Side-chain changes in an antibody against a DUF2789 domain-containing protein

The antibody covers a patch of the DUF2789 domain-containing protein made of one face of a helix, the loop that follows it, and parts of neighboring loops. This surface mixes small, polar and hydrophobic side chains with exposed backbone. Every structure and binding outcome here is computed, not measured.

Target sequence: MDTTPVDLSHLFEQLGLEGQPNAIAQFMATHKLTSQIHFIEAPFWTQAQKSFLTEALEADAQWTELIEQLDTQLRKP

Starting antibody Fv: VH: EVQLVQSGAEVKKPGSSVKVSCKASGYTFNDYAISWVRQAPGQGLEWMGEIIPAKDIAYYAQKFQGRVTITADESTSTAYMELSSLRSEDTAVYYCARTDPQFRVLDYWGQGTLVTVSS VL: NFMLTQPHSVSESPGKTVTISCTRSSGSIEDNYIQWYQQRPGSAPTTVIYRNDERFSGVPDRFSGSIDSSSNSASLTISGLKTEDEADYYCQSEDLSVTIFVFGGGTKLTVL

In silico complex, binder last:
Amino acid sequence: MDTTPVDLSHLFEQLGLEGQPNAIAQFMATHKLTSQIHFIEAPFWTQAQKSFLTEALEADAQWTELIEQLDTQLRKP
Amino acid sequence: EVQLVQSGAEVKKPGSSVKVSCKASGYTFNDYAISWVRQAPGQGLEWMGEIIPAKDIAYYAQKFQGRVTITADESTSTAYMELSSLRSEDTAVYYCARTDPQFRVLDYWGQGTLVTVSS
Amino acid sequence: NFMLTQPHSVSESPGKTVTISCTRSSGSIEDNYIQWYQQRPGSAPTTVIYRNDERFSGVPDRFSGSIDSSSNSASLTISGLKTEDEADYYCQSEDLSVTIFVFGGGTKLTVL
Repeated sequence: MDTTPVDLSHLFEQLGLEGQPNAIAQFMATHKLTSQIHFIEAPFWTQAQKSFLTEALEADAQWTELIEQLDTQLRKP
Repeated sequence: EVQLVQSGAEVKKPGSSVKVSCKASGYTFNDYAISWVRQAPGQGLEWMGEIIPAKDIAYYAQKFQGRVTITADESTSTAYMELSSLRSEDTAVYYCARTDPQFRVLDYWGQGTLVTVSS
Repeated sequence: NFMLTQPHSVSESPGKTVTISCTRSSGSIEDNYIQWYQQRPGSAPTTVIYRNDERFSGVPDRFSGSIDSSSNSASLTISGLKTEDEADYYCQSEDLSVTIFVFGGGTKLTVL
């Protein structure tokens, strides 16, 4: 069992994205969601990313908290 | 009715700078990014960078980092691209394009601005 | 991070079908969406296809897009070819890992 805490950097790396703080900030600045679209249905996710996010939300409370943080950030103006 | 209207053609000497404007209309300026893309004669499209007007922050392709500055003026719905230390190989048509932050597509393009750098 | 490679030129007769390829150099074609742009001579590019296979507003349904994981490529297909389709076509993707846009080298379509 992996006891290592997860963070936003680890979430980004699982999505195949650069996990450094400045890369995360750039992703959040350049990608937005409207209130009408569910997070996993965002048009910029690939099918592989959607599959990971779906499984993570079903199986892991730590991923769920991080995904909710990211969701909140992508909906800010 | 989305429109992006760019400033006119420029002729510049090597070592100088150029600033191209892109006036947007027909949509809420702060809801979208503006990308700059150039095309040298007979060549393909090359992405230079983008500005996110709502946050007043720009991101650049590594090739142009240090020479290009992209800005926006929300009050006039206008984006700007300034390229410094011009060289003959910077001769190109420079386009602005609206970037949809949700679909990540350059959905509407300006008419282009020819910048000629000649000695 | 990756490159998008297109044939330099393709040609086909009016009324026929042409396919323009766009091959990703590293990583899977499924990792990022592919957009397609048309540029007629002397004009700005216009959007044809986004998200691999969705037509932009006003684009005729004879334009279609697809991806193929086995060849690691995307394709733009134009059926019922017309002389006004003669243009340069560019594929483009976002490199999500560094949040930049990558264009293919472009393909000149000649309608004979």

Antibody residues are marked HC (heavy chain) or LC (light chain) and numbered sequentially along each chain. Unmarked residues belong to the target.

Trial 1 makes LC S97->A/T99->I in CDR-L3. LC S97 grazes G16, L17 and E18, while LC T99 rests on Q26 and T30 and hydrogen-bonds to Q26 through its backbone. Predicted affinity increases, and both changes are kept. The isoleucine preserves those contacts and adds F27, while the alanine only brushes E18. Added hydrophobic packing is a likely reason, though neither change is tested alone.

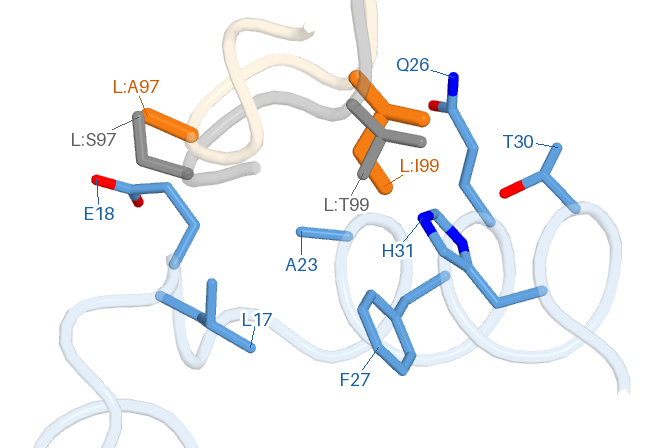
LC S97->A/T99->I, with old side chains in gray, new ones in orange, and target residues including E18, Q26, F27 and T30 in blue. Each close-up shows one of several predicted models, with close polar atoms joined by dashes; only those that persist from model to model count as bonds in the text.

Trial 2 combines HC R104->S/LC A97->R. HC R104, in CDR-H3, lies against T30 and H31, hydrogen-bonding to the T30 backbone and to H31. LC A97 has only its light contact with E18. Predicted affinity decreases sharply, and no reliable binding pose emerges. Serine is probably too short to replace the arginine's bonds, but the LC change may also contribute.

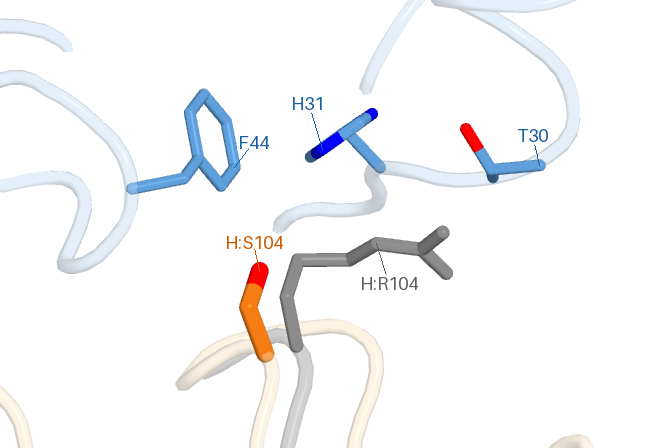
HC R104->S beside target T30, H31 and F44.

Trial 3 tests HC A33->L in CDR-H1, where the alanine makes no consistent target contact. Predicted affinity is essentially unchanged, so the alanine stays. The longer leucine reaches T30, but that contact alone brings no evident benefit.

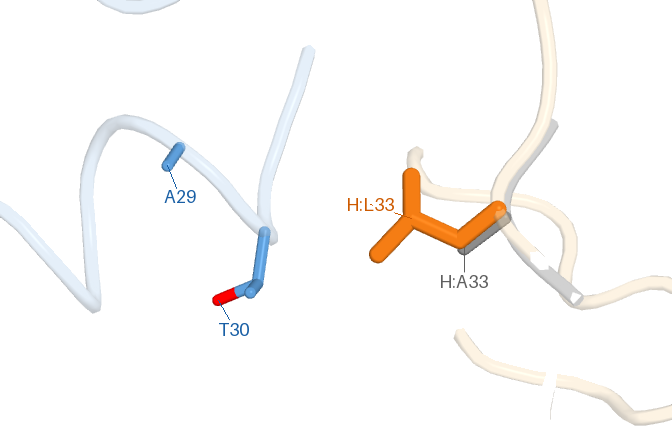
HC A33->L beside target A29 and T30.

Trial 4 pairs HC F103->Y/LC E94->D. The CDR-H3 phenylalanine sits against P43, and the CDR-L3 glutamate hydrogen-bonds to H31. The result is a large decrease in predicted affinity, with no dependable pose. Both changes are chemically conservative, yet the shorter aspartate may fall short of H31, or the added hydroxyl may fit poorly. This trial cannot separate the two.

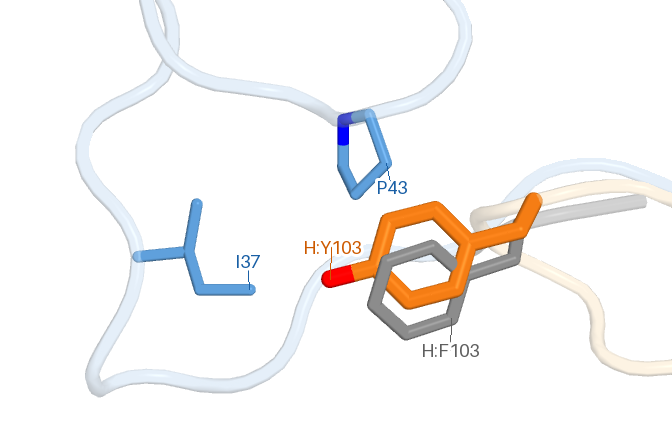
HC F103->Y, laid onto the earlier design's pose, with target I37 and P43.

Trial 5 makes HC R104->Q alone, replacing the arginine that bonds to T30 and H31. Predicted affinity decreases steeply, and the antibody cannot be placed with confidence. Glutamine can donate hydrogen bonds, so polarity alone seems insufficient. The site probably needs arginine's reach, charge or flat guanidinium group.

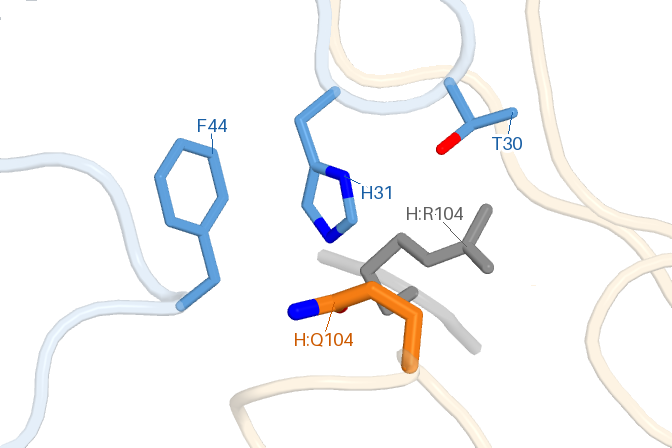
HC R104->Q with target T30, H31 and F44.

Trial 6 introduces HC R104->W/LC D31->K/LC I99->L. Besides the arginine on T30 and H31, this replaces a CDR-L1 aspartate that skims T46 and the isoleucine on Q26, F27 and T30. Predicted affinity decreases greatly, leaving no trustworthy pose. Tryptophan's bulk is unlikely to reproduce arginine's bonding, although any of the three changes could do harm.

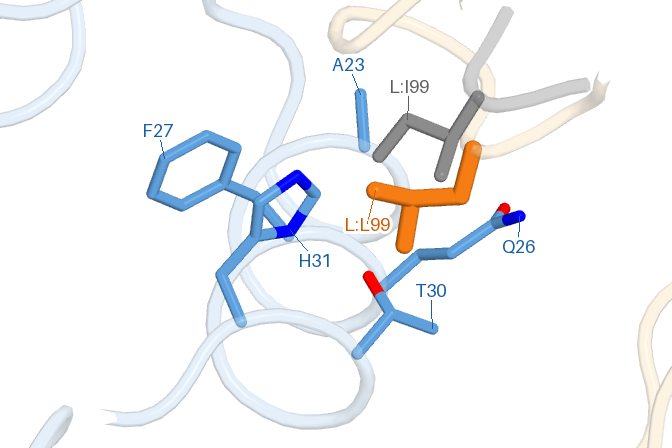
LC I99->L, laid onto the earlier design's pose, near target Q26, F27 and T30.

Trial 7 tries HC E50->Y in CDR-H2, where the glutamate only just reaches T30. There is a large decrease in predicted affinity, and the pose becomes uncertain. So faint a contact does not explain the loss. The ring may crowd the interface, or the glutamate may help hold the antibody's loops in shape.

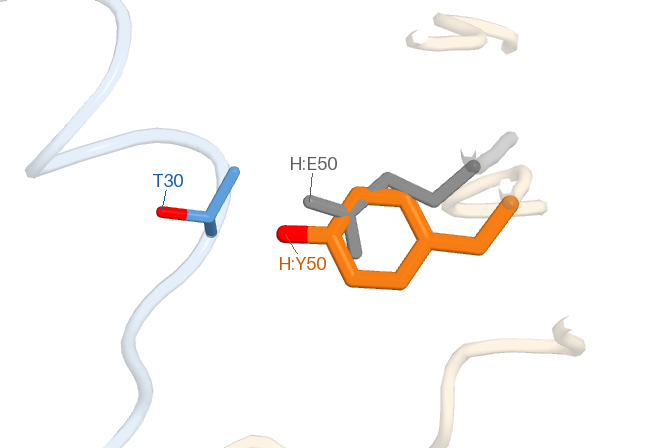
HC E50->Y next to target T30.

Trial 8 makes HC E50->S/R104->L, replacing the glutamate near T30 and the arginine bonded to T30 and H31. Predicted affinity again decreases sharply, without a credible pose. Leucine's side chain cannot form hydrogen bonds, and the loss fits the other replacements of HC R104. The serine's own effect is unknown.

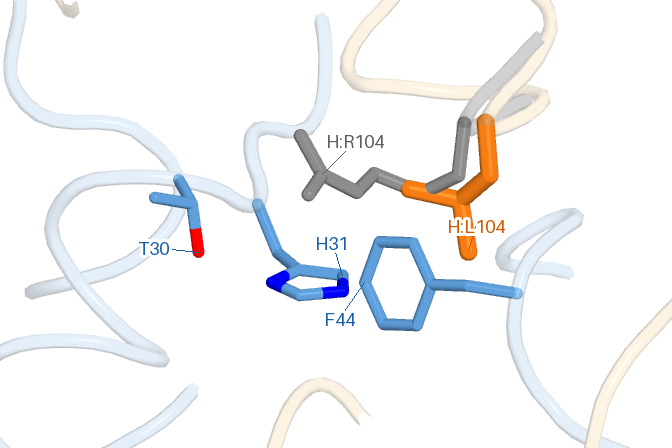
HC R104->L, laid onto the earlier design's pose, with target T30, H31 and F44.

Trial 9 tests LC Y33->D in CDR-L1. The tyrosine lies against F44 and W45 and hydrogen-bonds to the W45 backbone. Predicted affinity increases, and this variant becomes the best design so far. The aspartate gives up those interactions and merely brushes P43, so the contacts do not account for the gain. Removing the ring may let the rest of the interface settle better.

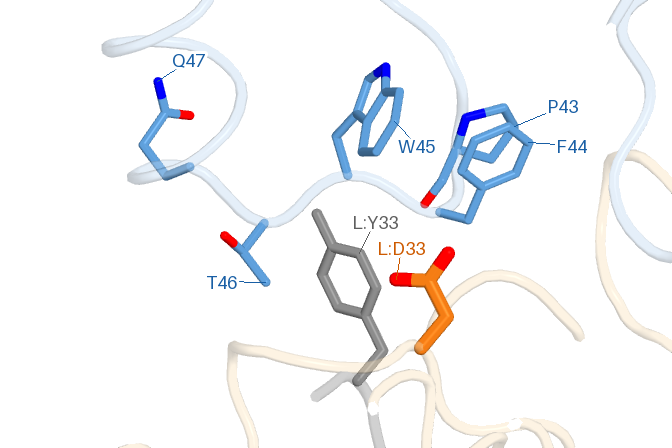
LC Y33->D beside target P43, F44, W45 and T46.

Trial 10 makes HC I52->V, shortening a CDR-H2 side chain that touches A29 and T30. Predicted affinity holds about level, and the change is set aside. Valine retains A29 but loses T30, while HC E50 gains packing against T30 and HC Y59 against A29. These neighbors may make up the difference.

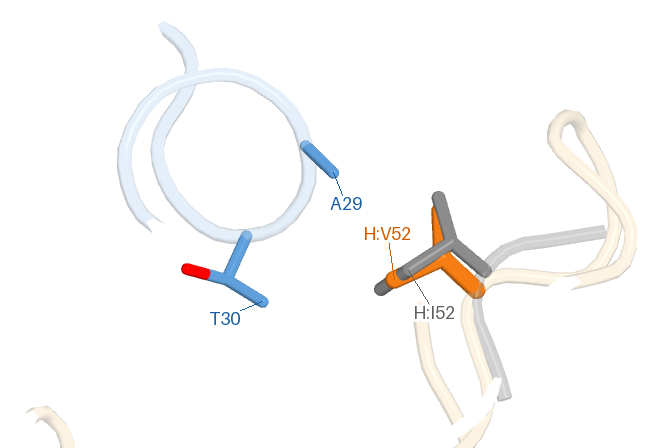
HC I52->V with target A29 and T30.

Trial 11 returns to HC A33->L, now with LC D33 present. The alanine still has no steady contact with the target. Predicted affinity stays about the same, and the change is not kept. Both the leucine and HC E50 now meet T30, showing that more contact need not improve a prediction.

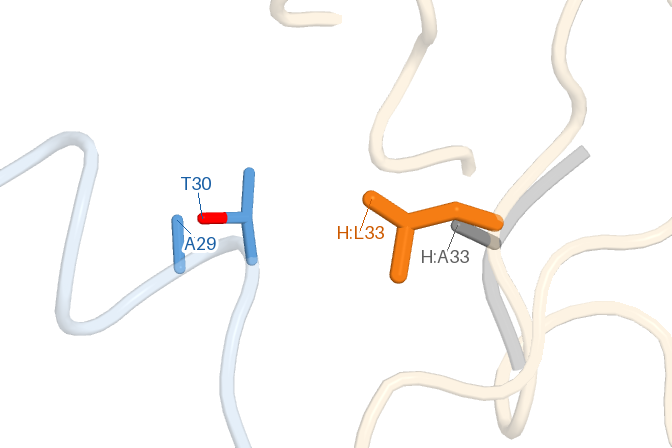
HC A33->L near target A29 and T30.

Trial 12 combines HC I52->V/LC I34->V/LC I99->L. HC I52 touches A29 and T30, LC I34 in CDR-L1 has no lasting target contact, and LC I99 covers Q26, F27 and T30. Predicted affinity decreases. The valines leave their positions' contacts as they were, but the leucine loses T30. Its different branching may suit the helix less well, though its effect is not isolated.

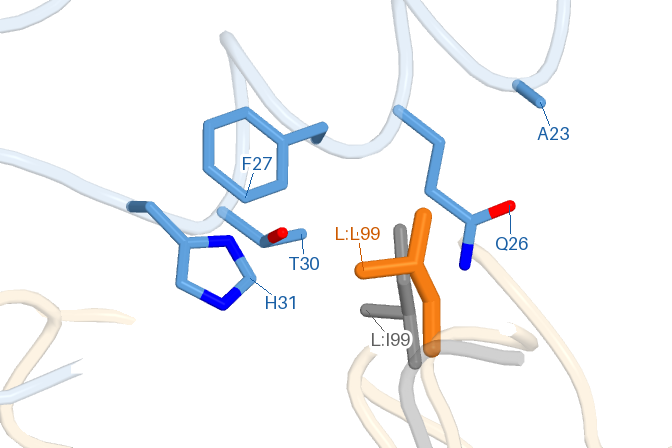
LC I99->L against target Q26, F27 and T30.

Trial 13 makes LC V98->S/I99->L in CDR-L3. The valine grazes Q26, beside the isoleucine on Q26, F27 and T30. Here too, predicted affinity decreases. The serine makes no steady contact and the leucine again misses T30, although HC Y59 picks up A29. The leucine shared with trial 12 is a plausible cause, but the serine may matter as well.

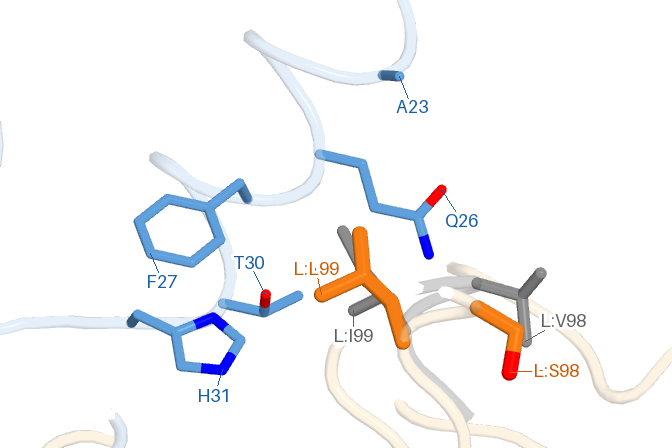
LC V98->S/I99->L with target Q26, F27 and T30.

Trial 14 pairs HC Q102->W/LC D33->K. The CDR-H3 glutamine nestles against target L33, I37 and P43 and hydrogen-bonds to the T34 backbone, while the aspartate lightly touches P43. Predicted affinity decreases markedly, and no reliable pose remains. Tryptophan may be too large for the glutamine's niche, and the charge reversal nearby may add to the damage.

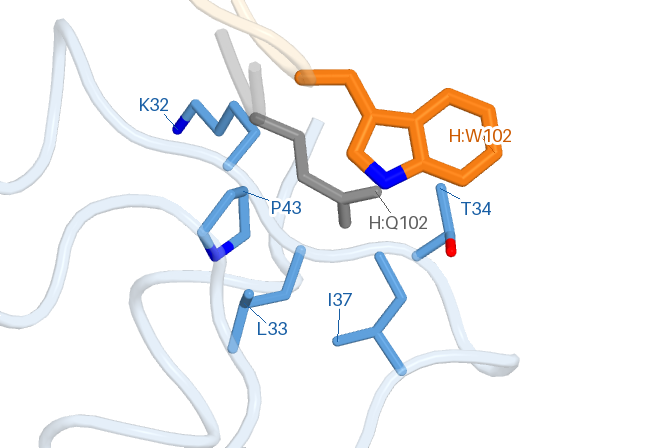
HC Q102->W among target L33, T34, I37 and P43.

Trial 15 brings together HC A33->L/I52->V/F103->Y. The alanine has no steady contact, the isoleucine touches A29 and T30, and the phenylalanine rests on P43. Predicted affinity increases, and all three changes are kept. Leucine now meets T30, valine holds A29, and tyrosine remains on P43. The first two changes are neutral separately, so they may complement each other around T30, or the tyrosine may supply the gain. Tolerance of tyrosine here also shifts suspicion in trial 4 toward LC E94->D, although the backgrounds differ.

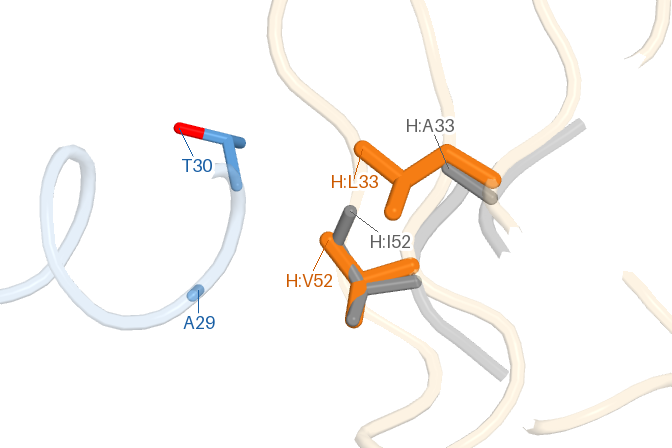
HC A33->L/I52->V beside target A29 and T30.

The trial 15 design is the best overall, with predicted affinity far above that of the start. It carries HC A33->L/I52->V/F103->Y and LC Y33->D/S97->A/T99->I.

Final sequence: VH: EVQLVQSGAEVKKPGSSVKVSCKASGYTFNDYLISWVRQAPGQGLEWMGEIVPAKDIAYYAQKFQGRVTITADESTSTAYMELSSLRSEDTAVYYCARTDPQYRVLDYWGQGTLVTVSS VL: NFMLTQPHSVSESPGKTVTISCTRSSGSIEDNDIQWYQQRPGSAPTTVIYRNDERFSGVPDRFSGSIDSSSNSASLTISGLKTEDEADYYCQSEDLAVIIFVFGGGTKLTVL

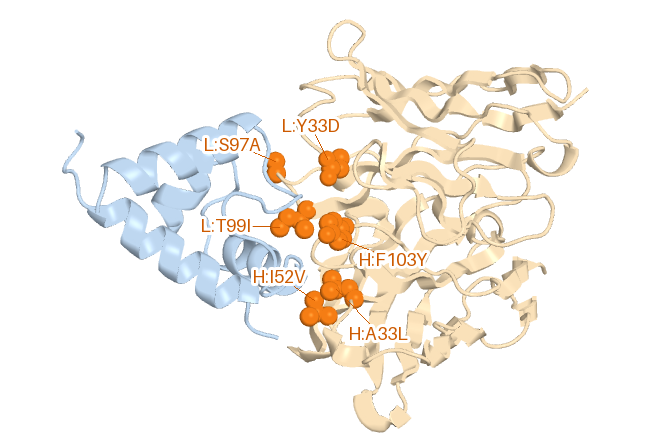
The final complex, with the target in pale blue, the antibody in pale orange, and side chains that differ from the start as orange spheres.

Against this target, the predictions favor hydrogen bonds to the end of the helix and the loop beyond it. Arginine at HC 104, bonded to the T30 backbone and H31, has the clearest support. Around it, HC P101 pairs backbone to backbone with K32, HC Q102 bonds to the T34 backbone, and LC E94 bonds to H31. The case for keeping the last two rests on combined changes.

The predictions also favor well-fitted packing around that polar center: isoleucine at LC 99 on Q26 and F27, leucine at HC 33 together with valine at HC 52 on T30 and A29, and an aromatic ring at HC 103 on P43. HC Y59 and LC L96 also cover the helix, but are never varied. At LC 33, aspartate is preferred to tyrosine despite touching less.

The changes most clearly to avoid are replacing HC R104 and putting tyrosine at HC 50. With less certainty, the predictions also disfavor tryptophan at HC 102, lysine at LC 33, aspartate at LC 94 and leucine at LC 99.